# Minibinder mutations against an SCP2 domain-containing protein

The target is an SCP2 domain-containing protein from a Thermoprotei archaeon.

Target sequence: MSVRLKLLSILPKLMAVGLRRFNSLLNEFPEARTRSMVLRLYDAAGNQVAFWLGFEGDRPVVKEVDPRNPPFATTEVSMHIDVFLKILKGRLDFRAAYLYDLIDIKSNDGLPSTYHILLWSAFWDRLVELLR

Starting binder sequence: MTPAEQKRANEAEVEALYRESERVKAALRAVEASPGAGTPAGKRRHADLVLSLLVINMKIFTIFLKAGATEASVDRLNRNVDELVDFNARS

The predicted pose of the binder on its target:
């Protein structure tokens, strides 16, 4: 396993702590309790890492998962690691990334992909604020 | 700045962040041991320190993701993050 992929595998722990500190997300987005996301990050060499983000009751959960056989999620999002880094640093807006075809989004619950983008963009905005 | 100079600057920043991490962890242990640990003020202080520790680890992670890392440096970060997870669980 590459050093870069080993590094990315730390991210679920960091995200889980951050999400527990932002309980206000549940109050702002009560619908999030029944929704989930698989986030796939890839590079040009074909290496991939994936995370499942969701809720157990009111508690947000983040887990590393198999990118080739992830568990069910209402939303699947895929992007190049460099795109993810730009979003994380606040250099690229998540919604703009979607509009520019820099991310691939698949809806698995019958709702439009744009619904999931709006829900999860607030999550990303809060994570970016933590890095400031 | 040359690539070598940038690498040295990144390494110095990471070591400064680890030093700050040690100060925050010491403060966390002190709060947990204090008579006021269970009070609302003690709980707020603990939560603020956990958030500070999260931010420090996110900064180190971001430096490594952008500039690269070694297996040893990733293992060190992972151990520091495991301590963060433990402190968070005691919140």
């Amino acid at each position: 396993m590459s050093v870069r992929l080993k590094l990315l595998s730390i991210l679920p722990k960091l995200m889980a702590v951050g999400l527990r500190r932002f309980n206000s997300l549940l109050n702002e987005f009560p619908e999030a309790r029944t929704r989930s996301m698989v986030l796939r990050l890839y590079d040009a060499a074909g290496n991939q890492v994936a995370f499942w983000l969701g809720f157990e009751g009111d508690r947000p959960v983040v887990k590393e998962v198999d990118p080739r056989n992830p568990p069910f999620a209402t939303t699947e999002v895929s992007m190049h690691i460099d795109v993810f880094l730009k979003i994380l640093k606040g250099r690229l807006d998540f919604r703009a990334a979607y509009l520019y075809d820099l991310i691939d989004i698949k809806s698995n619950d019958g709702l439009p992909s744009t619904y999931h983008i709006l829900l999860w963009s607030a999550f990303w905005d809060r994570l970016v604020e933590l890095l400031r | 700045m040359t690539p070598a100079e940038q690498k040295r600057a990144n390494e110095a920043e990471v070591e400064a962040l680890y030093r700050e991490s040690e100060r925050v962890k010491a403060a966390l242990r002190a709060v947990e041991a204090s008579p006021g640990a269970g009070t609302p003020a003690g709980k707020r202080r603990h939560a603020d320190l956990v958030l500070s520790l999260l931010v420090i680890n996110m900064k180190i992670f971001t430096i490594f993701l952008k500039a690269g890392a070694t297996e040893a440096s990733v293992d060190r970060l992972n151990r520091n993050v495991d301590e963060l997870v433990d402190f968070n669980a005691r919140s």

Nothing here is measured: all structures and all effects on binding are predictions.

## Binder helices 2 and 3, from target R21 to target L7

In comparison to the starting binder, the variant carrying L51→F shows a predicted loss of affinity. In helix 2, the leucine only grazes target L130, whereas the phenylalanine lies against target R21. Elsewhere, binder S91 loses its hydrogen bond to that arginine, and binder F61 and L65 trade target L8 for other leucines. The rigid ring may be hard to fit without shifting the interface.

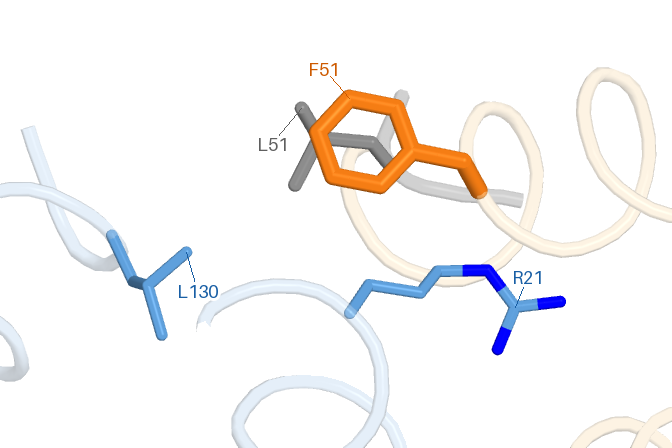
L51→F near target R21 and L130, with the old side chain in gray, the new one in orange and target residues in blue. The close-ups each come from a single predicted structure, whose polar contacts are dashed; only those that persist from model to model count as bonds in the text.

Given V81→L/D82→N, the variant is expected to fall short of the running best, still the starting binder. Both mutations are in helix 3. The leucine keeps valine's contacts with target I10 and L14 but leaves target K13, and the asparagine reduces a salt bridge with K13 to a hydrogen bond. Binder V50, N88 and S91 also lose interactions with target R21. A looser hold on these basic residues could explain the result.

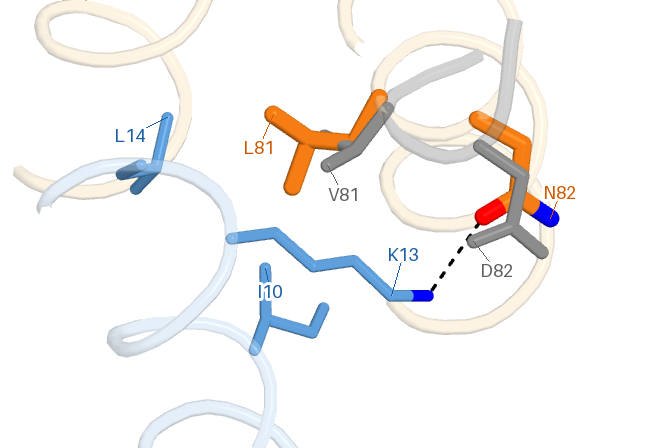
V81→L/D82→N with target I10, K13 and L14.

Introduced into this binder, F64→I/N78→A is a predicted setback for binding. The isoleucine in helix 2 still touches target L7, and the alanine in helix 3 still touches target I10. Alanine cannot replace asparagine's hydrogen bond to target K13, however, and binder F61 and L65 slip off target L8. Either mutation could be responsible.

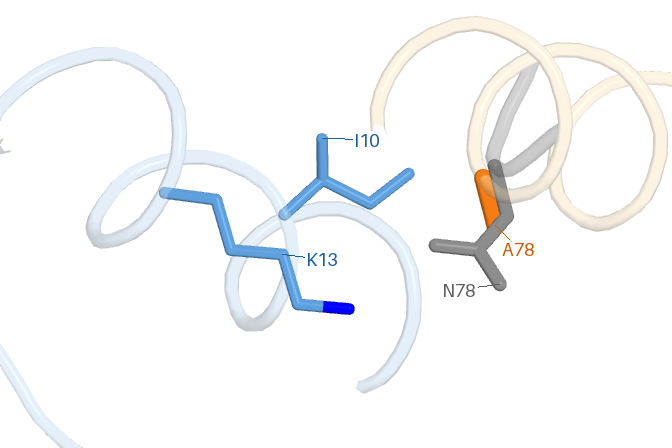
N78→A with target I10 and K13.

Compared with the running best, the binder carrying T70→D/L77→K has lower predicted affinity. Position 70, in the loop between helices 2 and 3, only brushes target V3 with either residue. Position 77, in helix 3, rests on target I10 both before and after. The unchanged contacts offer no explanation, although placing a charge beside an isoleucine may carry a cost.

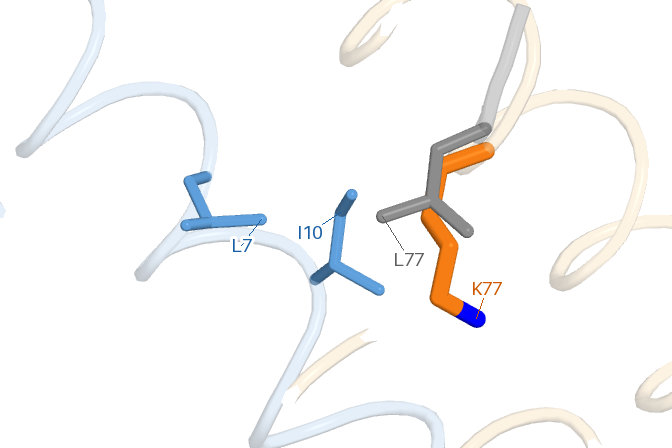
L77→K with target L7 and I10.

With F64→T/D75→E, the variant is expected to bind less well than the running best. Threonine still meets target L7, with less surface to offer than the ring. In helix 3, the aspartate forms a salt bridge with target K6, but the longer glutamate finds no lasting partner despite having the same charge. The two effects cannot be separated.

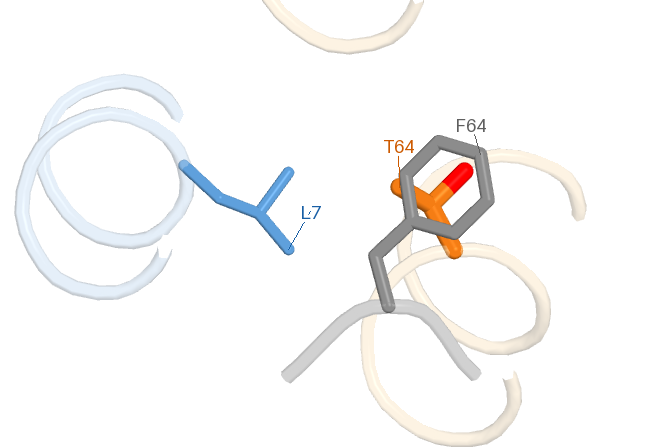
F64→T with target L7.

## The connecting loop and the hydrophobic face

In this binder, A69→G is a predicted improvement for binding, and it is carried forward in the new running best. This loop position hardly touches target V3 with either residue. The gains appear in helix 2, where binder L51 reaches target R21 and binder M58 reaches target L88 and L127. Glycine allows backbone angles that alanine disfavors, which may let the helices settle more closely on the target.

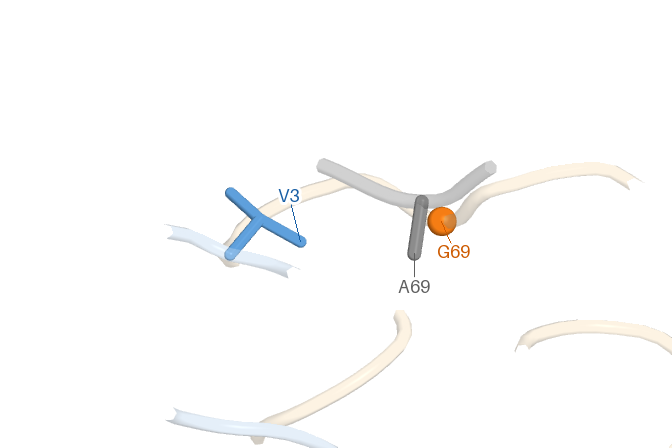
A69→G with target V3.

Relative to the running best, the binder carrying V85→I shows a large predicted loss of affinity. Both side chains lie against target K13 from helix 3, and the only contact lost is between binder L51 and target R21. That does little to explain so large a drop. There may simply be no room for an extra methyl group.

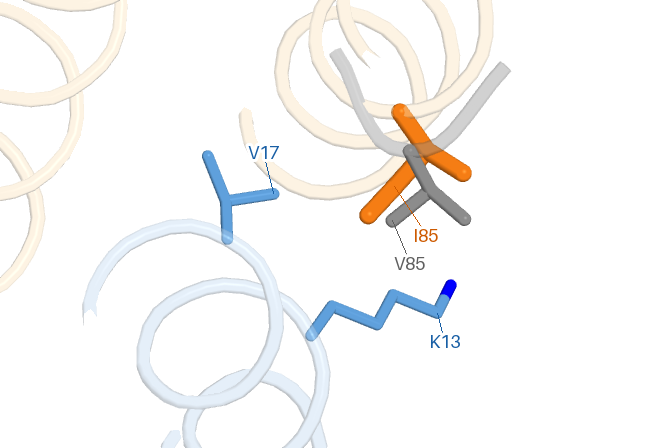
V85→I with target K13 and V17.

Given L54→A/V55→Y, the variant is expected to fall far short of the running best. In helix 2, the leucine covers target L14 and V17, which alanine can scarcely reach. Tyrosine keeps valine's contact with target L130, but binder L51 loses that residue, and binder M58 moves toward it from target L88 and L127. A gap beside added bulk plausibly unseats the helix, though neither mutation is tested alone.

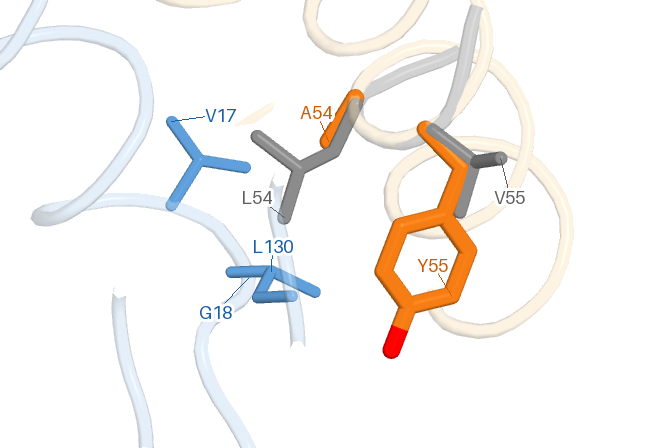
L54→A/V55→Y with target V17, G18 and L130, the old binder laid onto the new pose.

Introduced alone, K59→N is a predicted setback for binding. The lysine in helix 2 packs against target L131, presumably through the hydrocarbon part of its side chain. The shorter asparagine makes no stable contact. Binder V55 also parts from target L130, and binder M58 from target L88, so the lysine's reach seems to support nearby packing.

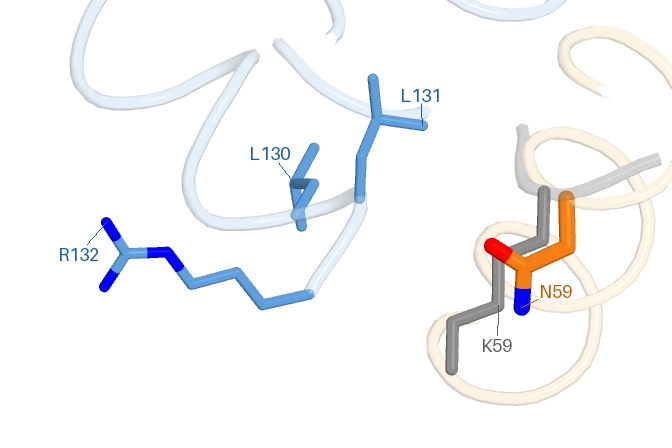
K59→N with target L130, L131 and R132.

Against the running best, the binder carrying G69→I/L84→Q shows a steep drop in predicted affinity. Isoleucine gives the loop real contact with target V3 and L7, but removes glycine's flexibility. In helix 3, glutamine keeps leucine's contact with target V17 while bringing a polar amide to a nonpolar partner. Binder V55 and M58 lose target L130 and L127, respectively. Either mutation may outweigh the added loop contacts.

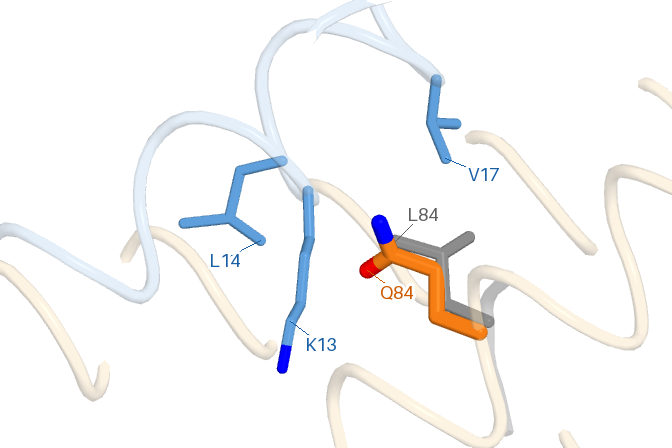
L84→Q with target K13, L14 and V17.

With V50→A/F61→L, the variant is expected to trail the running best in binding. Both mutations shrink side chains in helix 2. Alanine all but loses valine's contact with target R21. The phenylalanine spans target L7, L8, L11 and L14, whereas leucine reaches only L7 and L11. The salt bridge from binder D75 to target K6 also disappears. Thinner hydrophobic coverage is a likely cause, although its share is unknown.

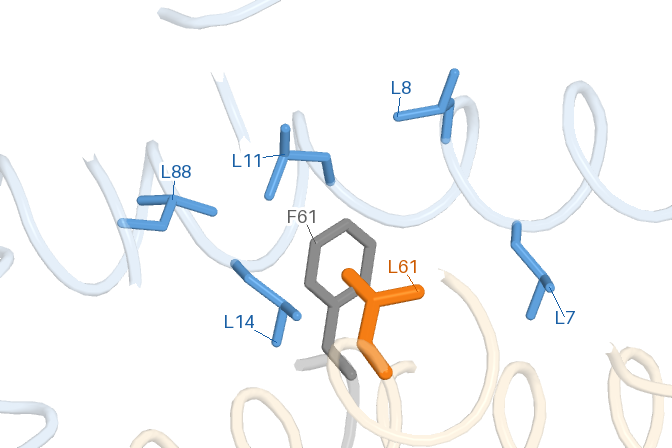
F61→L with target L7, L8, L11, L14 and L88.

## Helix 2 along the target's leucines

Placed in this binder, V55→A is a predicted improvement for binding, and the variant becomes the running best. Alanine keeps valine's contact with target L130, and neighboring binder L54 now reaches that leucine too. A smaller side chain probably lets the helix approach more closely, and alanine also suits a helix better than valine does. This is consistent with the poor showing of the tyrosine variant.

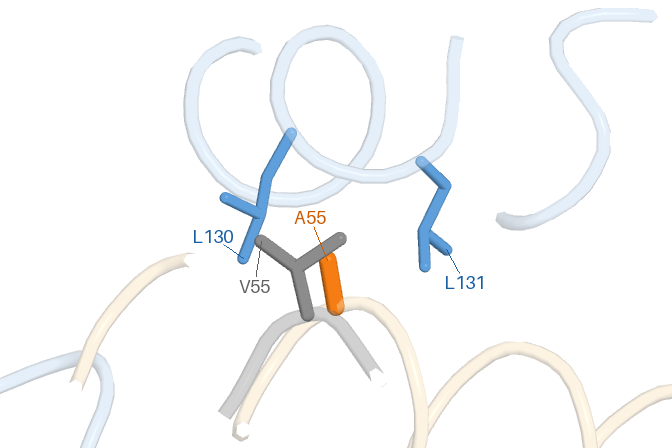
V55→A with target L130 and L131.

In comparison to the running best, the binder carrying L51→E shows a large predicted loss of affinity. The leucine lies against target R21 and L130. Glutamate leaves both and only skims target R20, forming no salt bridge with either arginine. Binder L54 and A55 also lose target L130, while binder M58, F61 and T62 find new contacts around target L130 and L131. The carboxylate appears to shift the helix without earning a charge pair in return.

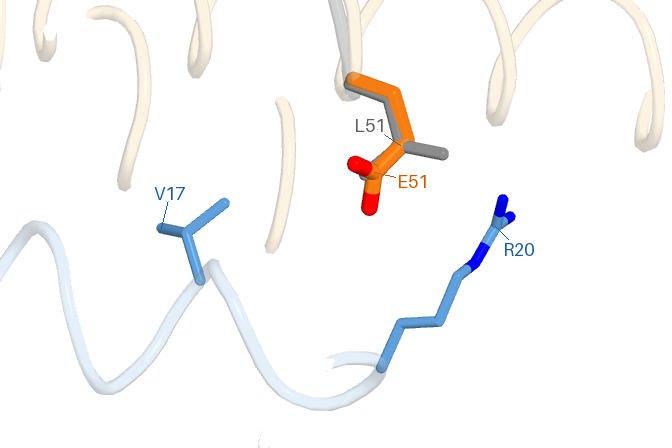
L51→E with target V17 and R20, the old binder laid onto the new pose.

Given F64→H, the variant is expected to roughly equal the running best, and the mutation is not kept. Histidine rests on target L7 as phenylalanine does, suggesting that a smaller, more polar ring serves here. Binder L65 gains packing and a backbone hydrogen bond with target R4, while binder D75 loses its salt bridge to target K6. These changes may offset each other.

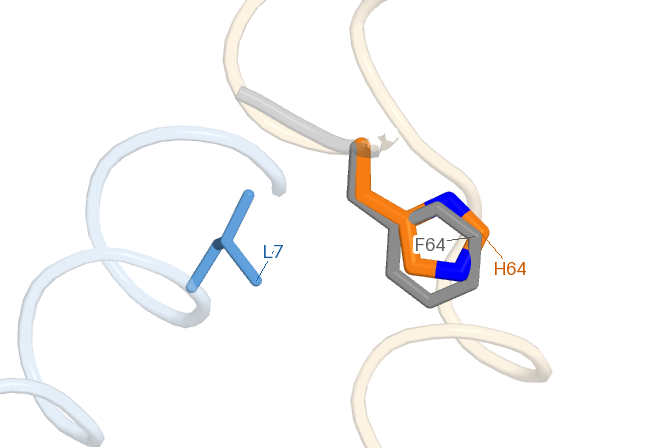
F64→H with target L7.

Introduced into this binder, K59→S is a major predicted setback for binding. Serine loses lysine's contact with target L131 and finds no steady replacement. Binder L51 and A55 come away from target L130, and binder M58 from target L88. As with asparagine, a short polar side chain seems unable to support this stretch of the interface.

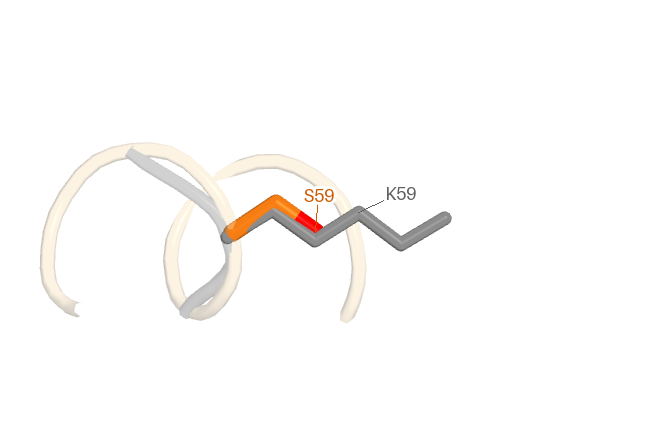
K59→S, the old binder laid onto the new pose, with no target residue near enough to be drawn.

## The basic rim at target R21 and K89

Compared with the running best, the binder carrying L51→I shows essentially no change in predicted affinity, so leucine stays. Isoleucine keeps the contact with target R21 and gives up the one with target L130. Touching L130 from this position therefore seems dispensable when the surrounding packing holds.

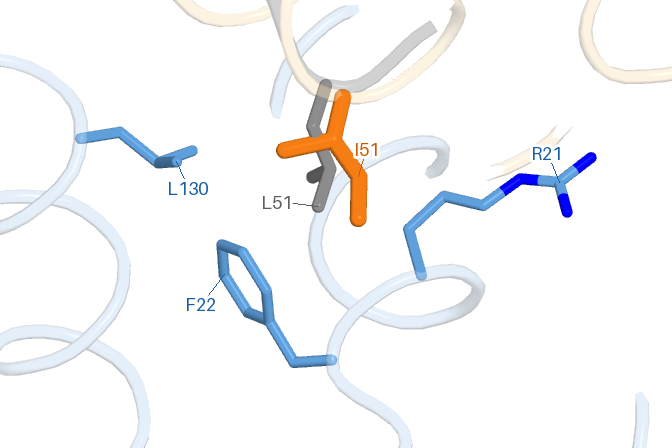
L51→I with target R21, F22 and L130.

With L51→K/K66→E, the variant is expected to surpass the running best in binding, and both mutations are carried forward. Lysine 51 of the binder keeps leucine's packing against target R21 but not L130. Farther along helix 2, the original K66 touches target L85 and sits near the like charges of target K89 and R91. Glutamate retains L85, packs against K89 and forms a salt bridge with it. Binder T62 also moves from target L88 to K89, and the backbone of binder L65 hydrogen-bonds to target R4. Turning repulsion into attraction is the likeliest reason for the gain, though neither mutation is isolated.

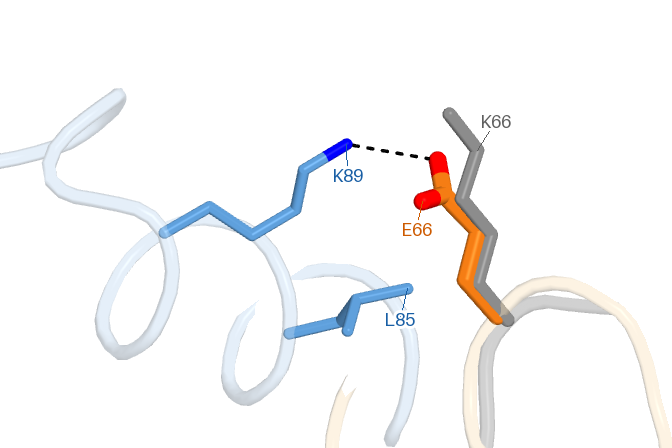
K66→E with target L85 and K89.

Applied to this binder, K51→I/S91→G is predicted to be about neutral for binding and is not adopted. Isoleucine lies against target R21 as lysine does. At the binder's C-terminus, glycine keeps the backbone hydrogen bond to target R20 but loses serine's hydrogen bond to R21. Binder M58 also leaves target L88. Unless the mutations compensate for each other, neither the lysine's charge nor the serine's hydroxyl matters much.

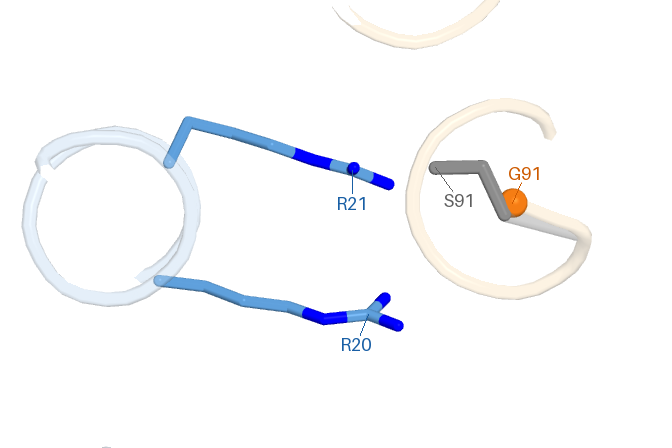
S91→G with target R20 and R21.

## The resulting binder

The overall best design carries L51→K/V55→A/K66→E/A69→G. It has a confidently modelled interface and is predicted to bind far better than the starting binder.

Final binder sequence: MTPAEQKRANEAEVEALYRESERVKAALRAVEASPGAGTPAGKRRHADLVKSLLAINMKIFTIFLEAGGTEASVDRLNRNVDELVDFNARS

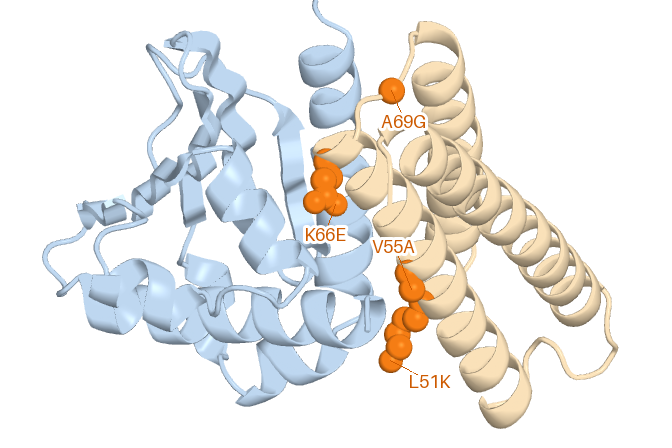
The whole final complex, with the target in pale blue, the binder in pale orange and the side chains that differ from the start as orange spheres.

## What the target wants from a binder

The predictions favor a hydrophobic center on the target's leucine-rich helices. Binder L54, M58, F61 and L65 cover target L7, L8, L11, L14, L85, L88, L127, L130 and L131, while binder L77, V81 and L84 follow target I10, L14 and V17. Variants that shrink binder 54 or 61, or make 77 or 84 polar, have lower predicted affinity, though each also carries another mutation.

Close fit appears to matter more than bulk. The favored binder residues are alanine at 55, glycine at loop position 69, valine rather than isoleucine at 85, and a long side chain such as lysine at 59 to reach target L131. Binder position 64 accepts either phenylalanine or histidine. Binder position 51 accepts leucine, isoleucine or lysine against target R21, but phenylalanine and especially glutamate are best avoided.

Around this center, the predictions favor acidic and polar partners for the target's basic residues: binder E66 for target K89, binder N78 and D82 for target K13, binder E71 and D75 for target K6, and binder N88 for target R21. Opposite charge alone is not enough, and an acid is favored where it can form a salt bridge without disturbing the hydrophobic packing.